Side-chain swaps in a nanobody against a Lokiarchaeota methyltransferase

The target is the methylated-DNA--protein-cysteine methyltransferase of a Candidatus Lokiarchaeota archaeon, possibly a single domain of it.

Target sequence: MFEQNKKNQLALDSLKFFKDQNKVLNYIEKNRIICFEINALSIDKPIIKLIEVIKKYLIGEKINLYEEIAYLNLKLEIKSKFNSEFSQKVILWILNNLKYGQVMSYCEIGKKINSKAYRAIGNILKNNPFPLIIPCHRVIRNNGEIGGFMGKNDKSWEQNIKKKLLTLEGLEL

Starting nanobody, numbered sequentially along the chain: EVQLVESGGGVVQPGGSLRLSCVASRITVSRYNMAWYRQTPGNQRDWLATILVAGDTLYADSVKGRFTVSRDNAKNTVYLQMNSLRPEDTALYYCRDLYNDYWGQGTLVTVSS

Here is the predicted structure of the unmutated complex.
């Protein structure tokens, strides 16, 4: 989902995973979203290139999606999506330091940012509007278990996506 | 310097099989996601299959069920087993290291009667 800012720069509003196409269609209708198909000629060139980059990531290429957002002159509005100084600190630290193929626990992230608010870190990541780009899938439980993804826990389709993303990044689970 | 050398291409009849090999030097194939692509004249290279570091495999819909990617870590080699070959599978086939973006030179597969 995209918005245009005051500088005619496209801004990414959110990225979402869905279990199936019917859930996509229901979400579009309920939220009255203007929708384009990927091969529509009216789609802006930076959006097409972002989709191409995401497809390359999903076939196993090593790609830093956050850097690709910047290269494409797309805006990721961290301050508007994360409205506390603490949440921005957590997210920016993750974006700059938690690299492709790495994992960290909530405790380890807390230590790196000098905070013991591990549950607050979890809640920030649970509500991440930019999965893949803000790599919350690389954050695991303190005991080494994979943990939840998008607010869903063990044996969910969301956790299976998290496992697949980590496997794409070269982790053996 | 890193080299990826494909081999095993050739001429085969429709319905036949070939196994392509990609021998790597100066990188270890088990440490990186490795992939196969093909290219027909006048077209972009098409992704076919990936083998992940963990051993999991991904396939393009056009080849799923007919092609199998695998690797032999002792020989530092990635394979593409191609079964039930069709004339539209005629192409130059490439091996690629998806992490470091190295490509081989390609091996030609021709499917014709």
């Amino acid at each position: 989902m995209f918005e245009q800012n005051k500088k005619n720069q496209l801004a990414l509003d959110s990225l979402k995973f869905f279990k199936d196409q019917n859930k996509v269609l229901n979400y579009i209708e309920k939220n009255r979203i203007i929708c384009f198909e990927i091969n529509a000629l009216s789609i802006d060139k930076p959006i097409i290139k972002l989709i191409e980059v995401i497809k390359k990531y999903l076939i196993g290429e090593k790609i830093n999606l956050y850097e690709e957002i910047a290269y494409l002159n797309l805006k990721l509005e961290i301050k508007s999506k994360f409205n506390s100084e603490f949440s921005q600190k957590v997210i920016l630290w993750i974006l700059n330091n938690l690299k492709y193929g790495q994992v960290m626990s909530y405790c380890e992230i807390g230590k790196k940012i000098n905070s013991k608010a591990y549950r607050a870190i979890g809640n920030i990541l649970k509500n991440n509007p930019f999965p893949l780009i803000i790599p919350c899938h690389r954050v695991i439980r303190n005991n080494g278990e994979i943990g939840g993804f998008m607010g869903k826990n063990d044996k969910s389709w969301e956790q299976n996506i998290k496992k697949k993303l980590l496997t794409l990044e070269g982790l053996e689970l | 310097e890193v080299q990826l050398v494909e081999s095993g291409g050739g001429v085969v009849q429709p319905g036949g099989s070939l196994r392509l090999s990609c021998v790597a030097s100066r990188i270890t194939v088990s440490r990186y996601n490795m992939a196969w692509y093909r290219q027909t004249p006048g077209n972009q290279r098409d992704w076919l299959a990936t083998i992940l570091v963990a051993g999991d495999t991904l396939y393009a819909d056009s080849v799923k069920g007919r092609f199998t990617v695998s690797r032999d870590n002792a020989k530092n080699t990635v394979y593409l087993q191609m079964n039930s070959l069709r004339p539209e599978d005629t192409a130059l086939y490439y091996c690629r290291d998806l992490y470091n973006d190295y490509w081989g030179q390609g091996t030609l597969v021709t499917v014709s009667s």

All structures and binding outcomes here come from computational prediction, not from measurement.

The first variant, L52F in CDR2, is a much poorer predicted binder than the starting nanobody. The binder's L52 rests against target T167 and L168, both in a helix, whereas with phenylalanine no reliable complex emerges. The larger, rigid ring may not fit the space that leucine occupies. The starting design remains the parent sequence, on which the next swap is made.

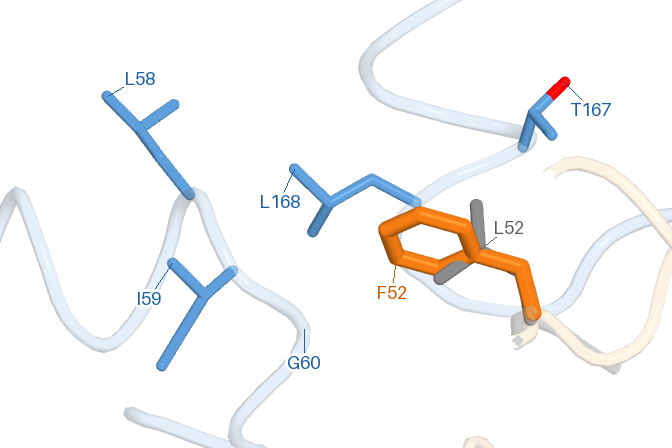
L52F beside target T167 and L168, with the old side chain in gray, the new one in orange and target residues in blue. The close-ups each come from a single predicted structure, whose polar contacts are dashed; the text follows the consensus of the predictions, so the two can differ.

L52P also gives a far poorer predicted binder, again without a dependable binding mode. Proline has less reach toward target T167 and L168 and constrains the backbone. With both a larger and a smaller ring disfavored, the site seems to depend on leucine's size and shape, and L52 stays.

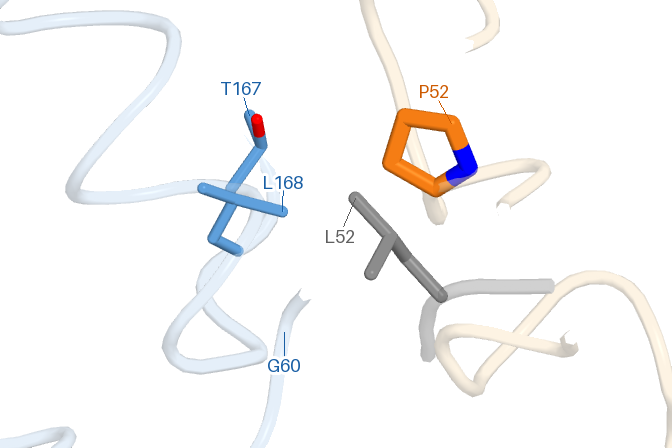
L52P near target G60, T167 and L168.

Pairing T50K in CDR2 with Y99A in CDR3 makes a much poorer predicted binder. In the parent sequence, T50 hydrogen-bonds to the backbone of target I59, while Y99 lies against target Y100 and hydrogen-bonds to the backbone of target E169 and G170. The variant cannot be placed on the target with confidence. Crowding by the long, charged lysine or loss of the aromatic ring could be responsible, and both swaps are dropped.

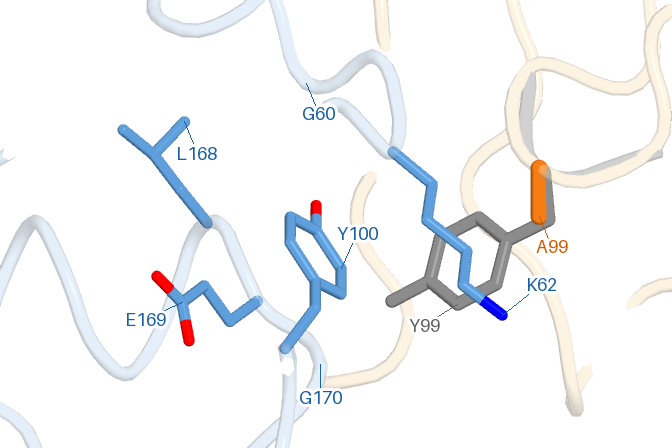
Y99A near target Y100, E169 and G170, with the variant laid onto the earlier design's pose.

With L98G in CDR3, the nanobody is a far poorer predicted binder. L98 covers the target loop residues G60 and E61, and the glycine variant has no well-defined pose. Removing the side chain probably leaves this surface uncovered and may loosen CDR3, so leucine is retained.

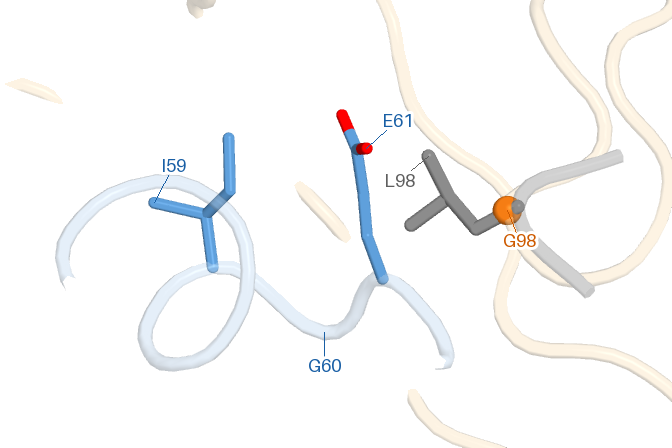
L98G alongside target I59, G60 and E61.

The Y99F variant is a better predicted binder and becomes the parent sequence. Phenylalanine lacks tyrosine's hydroxyl, and the hydrogen bonds to the backbone of target E169 and G170 disappear, but the ring still meets target Y100 and now packs against G170. The binder's V53 also gains a contact with target E172. Ring packing appears to matter more here than the hydrogen bonds, perhaps because a buried hydroxyl must first give up its bonds to water.

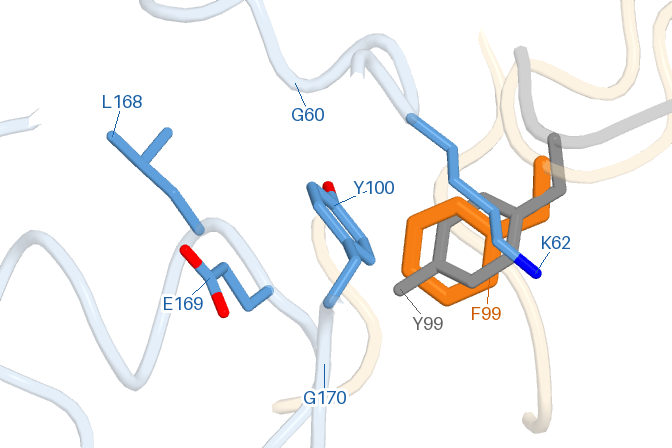
Y99F among target Y100, E169 and G170.

L58I in CDR2 yields an essentially equivalent predicted binder. Leucine and isoleucine both lie against target I59, suggesting that this hydrophobic contact tolerates a shift in side-chain branching. The parent sequence is unchanged.

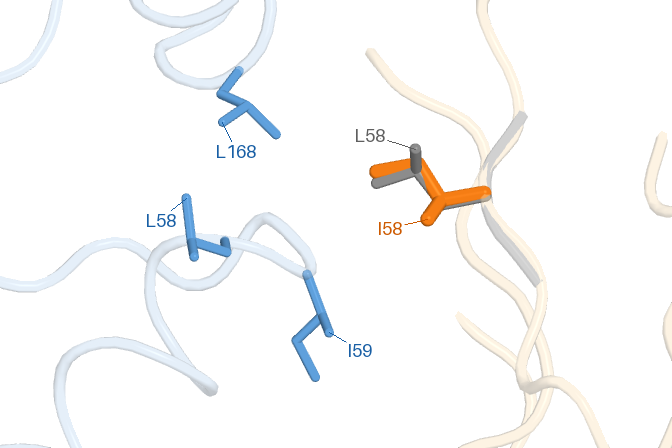
The binder's L58I swap next to target L58, I59 and L168.

F99R produces a poorer predicted binder and is not kept. Arginine gives up the ring's contacts with target Y100 and G170 and instead lies along target K62, bringing two positive charges close together. Lost packing and charge repulsion plausibly both contribute.

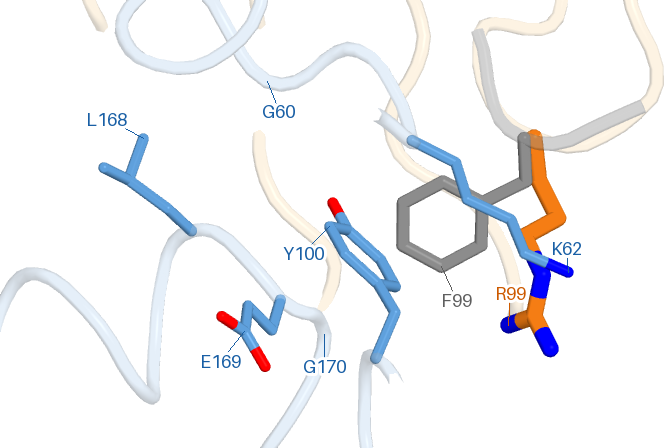
F99R with target K62, Y100 and G170.

A much poorer predicted binder results from L58P together with R96E in CDR3, and the nanobody adopts a different pose. Binder position 58 leaves target I59 for target Y71. R96 forms a salt bridge with target E61 in the parent sequence, whereas E96 has no lasting contact. The charge reversal would be expected to repel E61, and proline could distort the backbone, but their effects cannot be separated. Neither is retained.

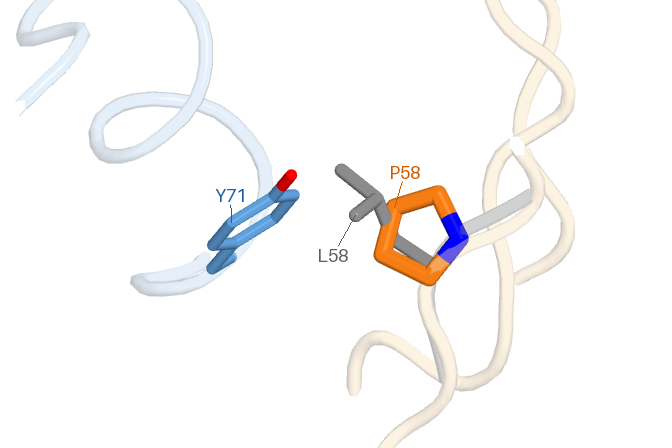
L58P near target Y71, with the old binder laid onto the new pose.

Y32V in CDR1 makes a better predicted binder and is carried forward. Neither tyrosine nor valine touches the target consistently, so the contacts do not explain the gain. An indirect effect is possible, since the neighboring binder residue N33 hydrogen-bonds to the target backbone.

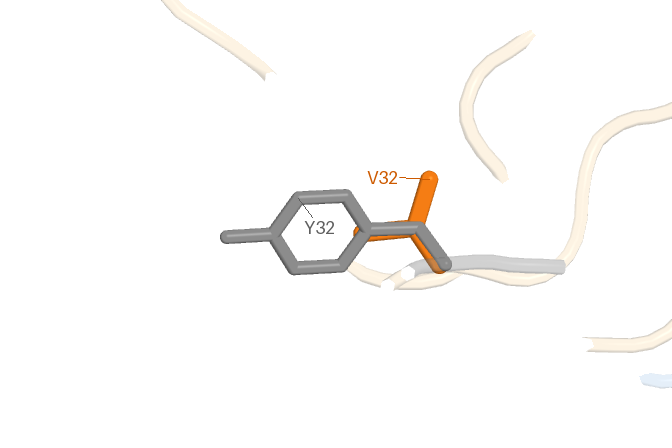
Y32V, with no target residue close enough to be drawn.

The A54S variant, in CDR2, is neither a better nor a poorer predicted binder. Alanine sits against target E172, while serine only grazes target T167, L171 and E172. The added hydroxyl seems to find no useful partner, and the parent sequence keeps alanine.

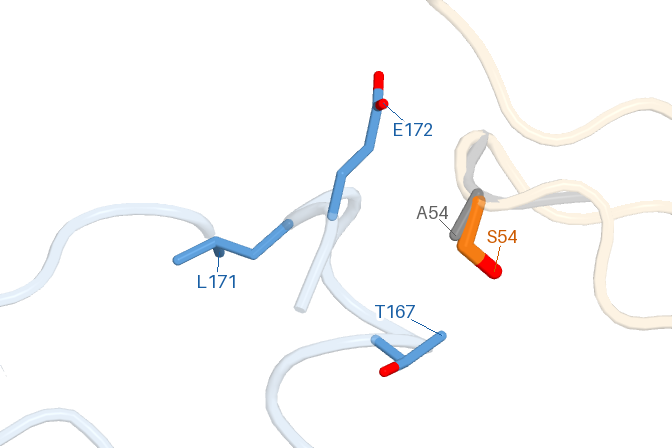
A54S beside target T167, L171 and E172.

Combining N33R in CDR1 with R96K gives a far poorer predicted binder, for which no convincing complex is found. N33 bridges two target segments through hydrogen bonds to the backbone of G60 and L168, a role for which arginine may be too long. Lysine preserves the charge at binder position 96 but may not reproduce arginine's salt bridge with target E61. Either swap could account for the loss, and both are discarded.

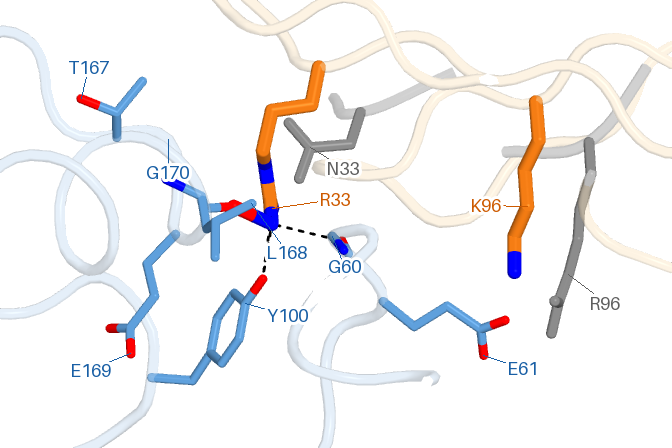
N33R and R96K with target G60, E61 and L168.

L98I is a much poorer predicted binder, despite leaving the side chain's size unchanged. In the parent sequence, L98 covers target G60 and E61 and shares a backbone-to-backbone hydrogen bond with target K62; with isoleucine, the placement becomes unreliable. Branching next to the backbone may hinder this close approach. Together with L98G, the result suggests a need for reach without bulk at the base of the side chain, and leucine stays.

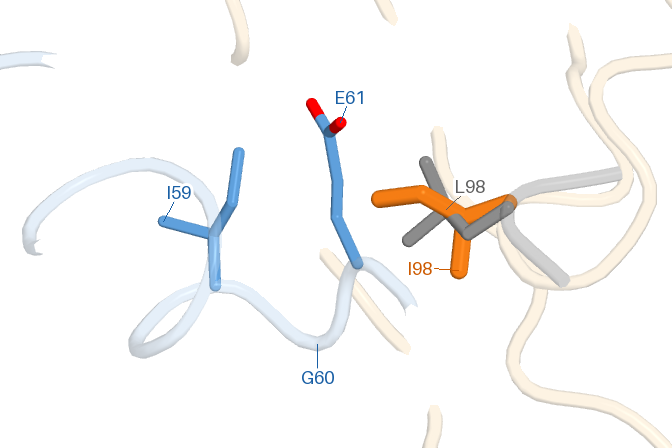
L98I against target I59, G60 and E61.

Lengthening an acidic CDR2 side chain with D56E gives a comparable predicted binder. Both aspartate and glutamate only brush target T167, so the extra methylene apparently adds little. The swap is not adopted.

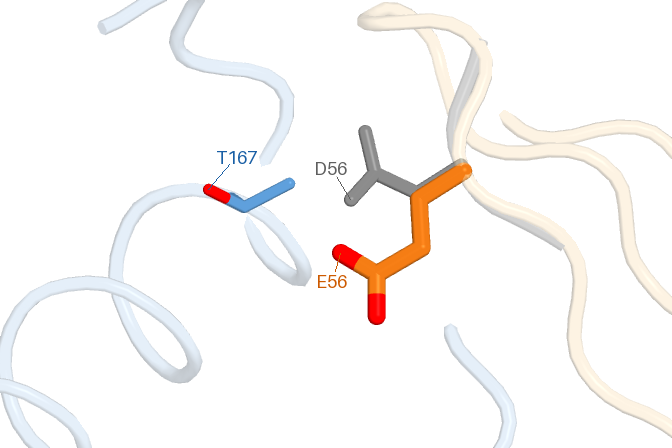
D56E next to target T167.

V53P in CDR2, combined with L58I, makes a far poorer predicted binder. The parent sequence sets V53 against target G170 and E172 and its own L58 against target I59, but the variant has no trustworthy pose. Because L58I alone was neutral earlier, proline is the likelier cause, perhaps by reshaping the loop that also carries L52. The pair is set aside.

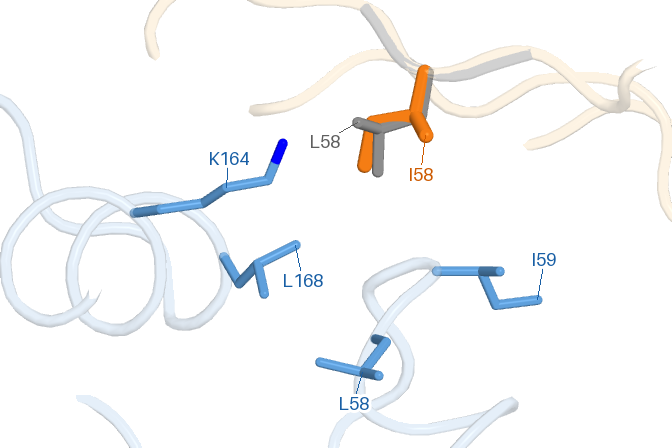
The binder's L58I swap near target L58, I59 and L168, with the variant laid onto the earlier design's pose.

L58I combined with L98M gives a better predicted binder, and both swaps enter the parent sequence. M98 keeps the contacts with target G60 and E61 and the backbone hydrogen bond with K62, and also reaches target I59. Binder position 58 moves off I59 and only skims target L58 and L168. Elsewhere, R96 gains packing against target E61, and F99 against target K62. Methionine's long, unbranched chain is the probable source of the gain, given the earlier neutral result for L58I, although L98M is not tested alone.

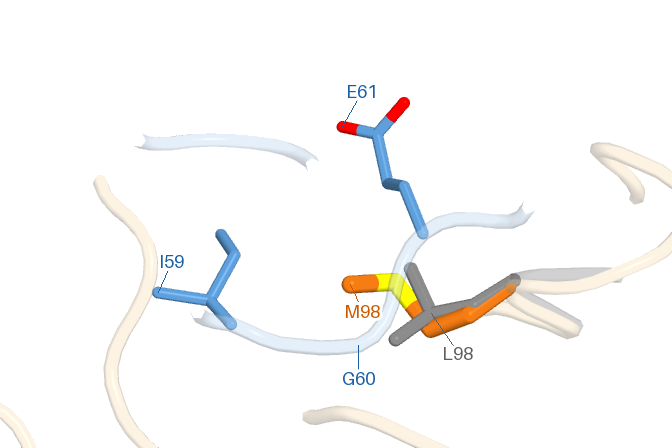
L98M over target I59, G60 and E61.

With F99T, the nanobody is a poorer predicted binder. The phenylalanine ring spans target K62, Y100 and G170, whereas threonine makes only a glancing contact with K62. The small polar side chain appears unable to fill this site, so F99 is retained.

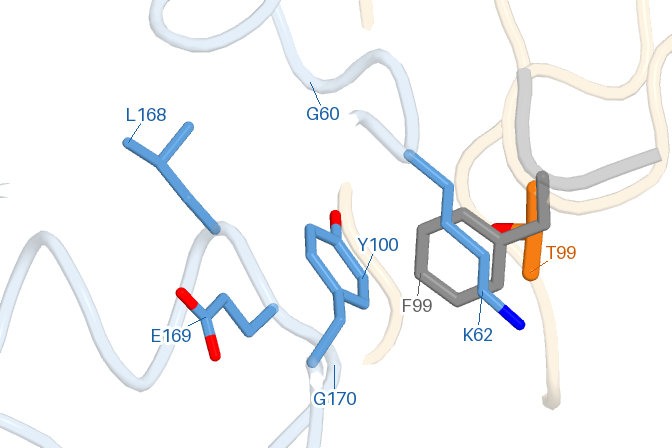
F99T among target K62, Y100 and G170.

The double swap D56A and F99I yields a much poorer predicted binder and is not kept. The contact of binder position 56 with target T167 weakens to a light touch. I99 still meets target K62 and Y100 but misses G170, and the binder's V53 loses target E172. The outcome is consistent with a preference for a ring at position 99, though D56A may share responsibility.

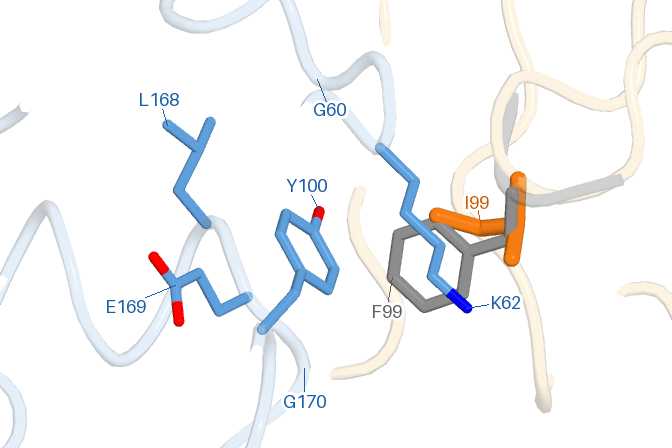
F99I near target K62, Y100 and G170.

The best design overall carries Y32V, L58I, L98M and Y99F. It is a far better predicted binder than the starting nanobody, and its interface is modelled with confidence.

Final sequence: EVQLVESGGGVVQPGGSLRLSCVASRITVSRVNMAWYRQTPGNQRDWLATILVAGDTIYADSVKGRFTVSRDNAKNTVYLQMNSLRPEDTALYYCRDMFNDYWGQGTLVTVSS

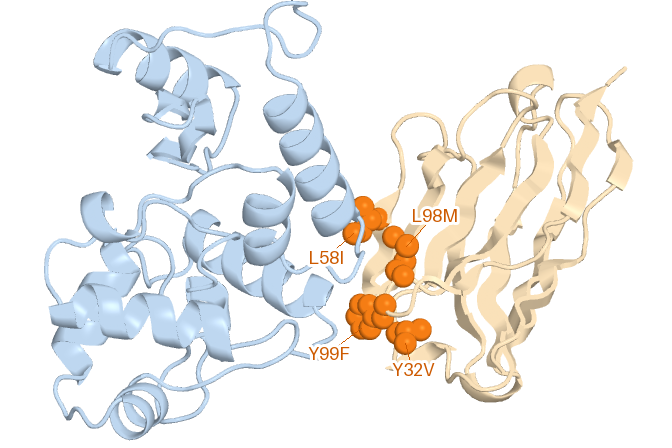
The final complex, with the target in pale blue, the binder in pale orange and side chains that differ from the start as orange spheres.

The predictions favor a binder that covers target I59 to K62, Y100 and T167 to E172 with closely fitted nonpolar side chains and hydrogen bonds to the target backbone. In CDR3, they favor phenylalanine at 99 against target K62, Y100 and G170, and a long hydrophobic residue at 98, with methionine reaching across target I59 to E61. In CDR2, leucine at 52 suits target T167 and L168, and V53 meets target G170 and E172. Framework W47 rests on target I59 but is never varied.

The polar anchors in the model are N33, bonded to the backbone of target G60 and L168, T50, bonded to that of target I59, and R96, paired with target E61. Every variant altering them is a much poorer predicted binder, though each contains two swaps, so their individual importance is unresolved. Binder positions 54, 56 and 58 tolerate conservative swaps, and valine is preferred to tyrosine at 32 without contacting the target.

The predictions disfavor phenylalanine or proline at binder position 52, glycine or isoleucine at 98, and arginine or threonine at 99. Proline at 53 or 58 and an acidic residue at 96, facing target E61, also appear best avoided, on the evidence of paired swaps.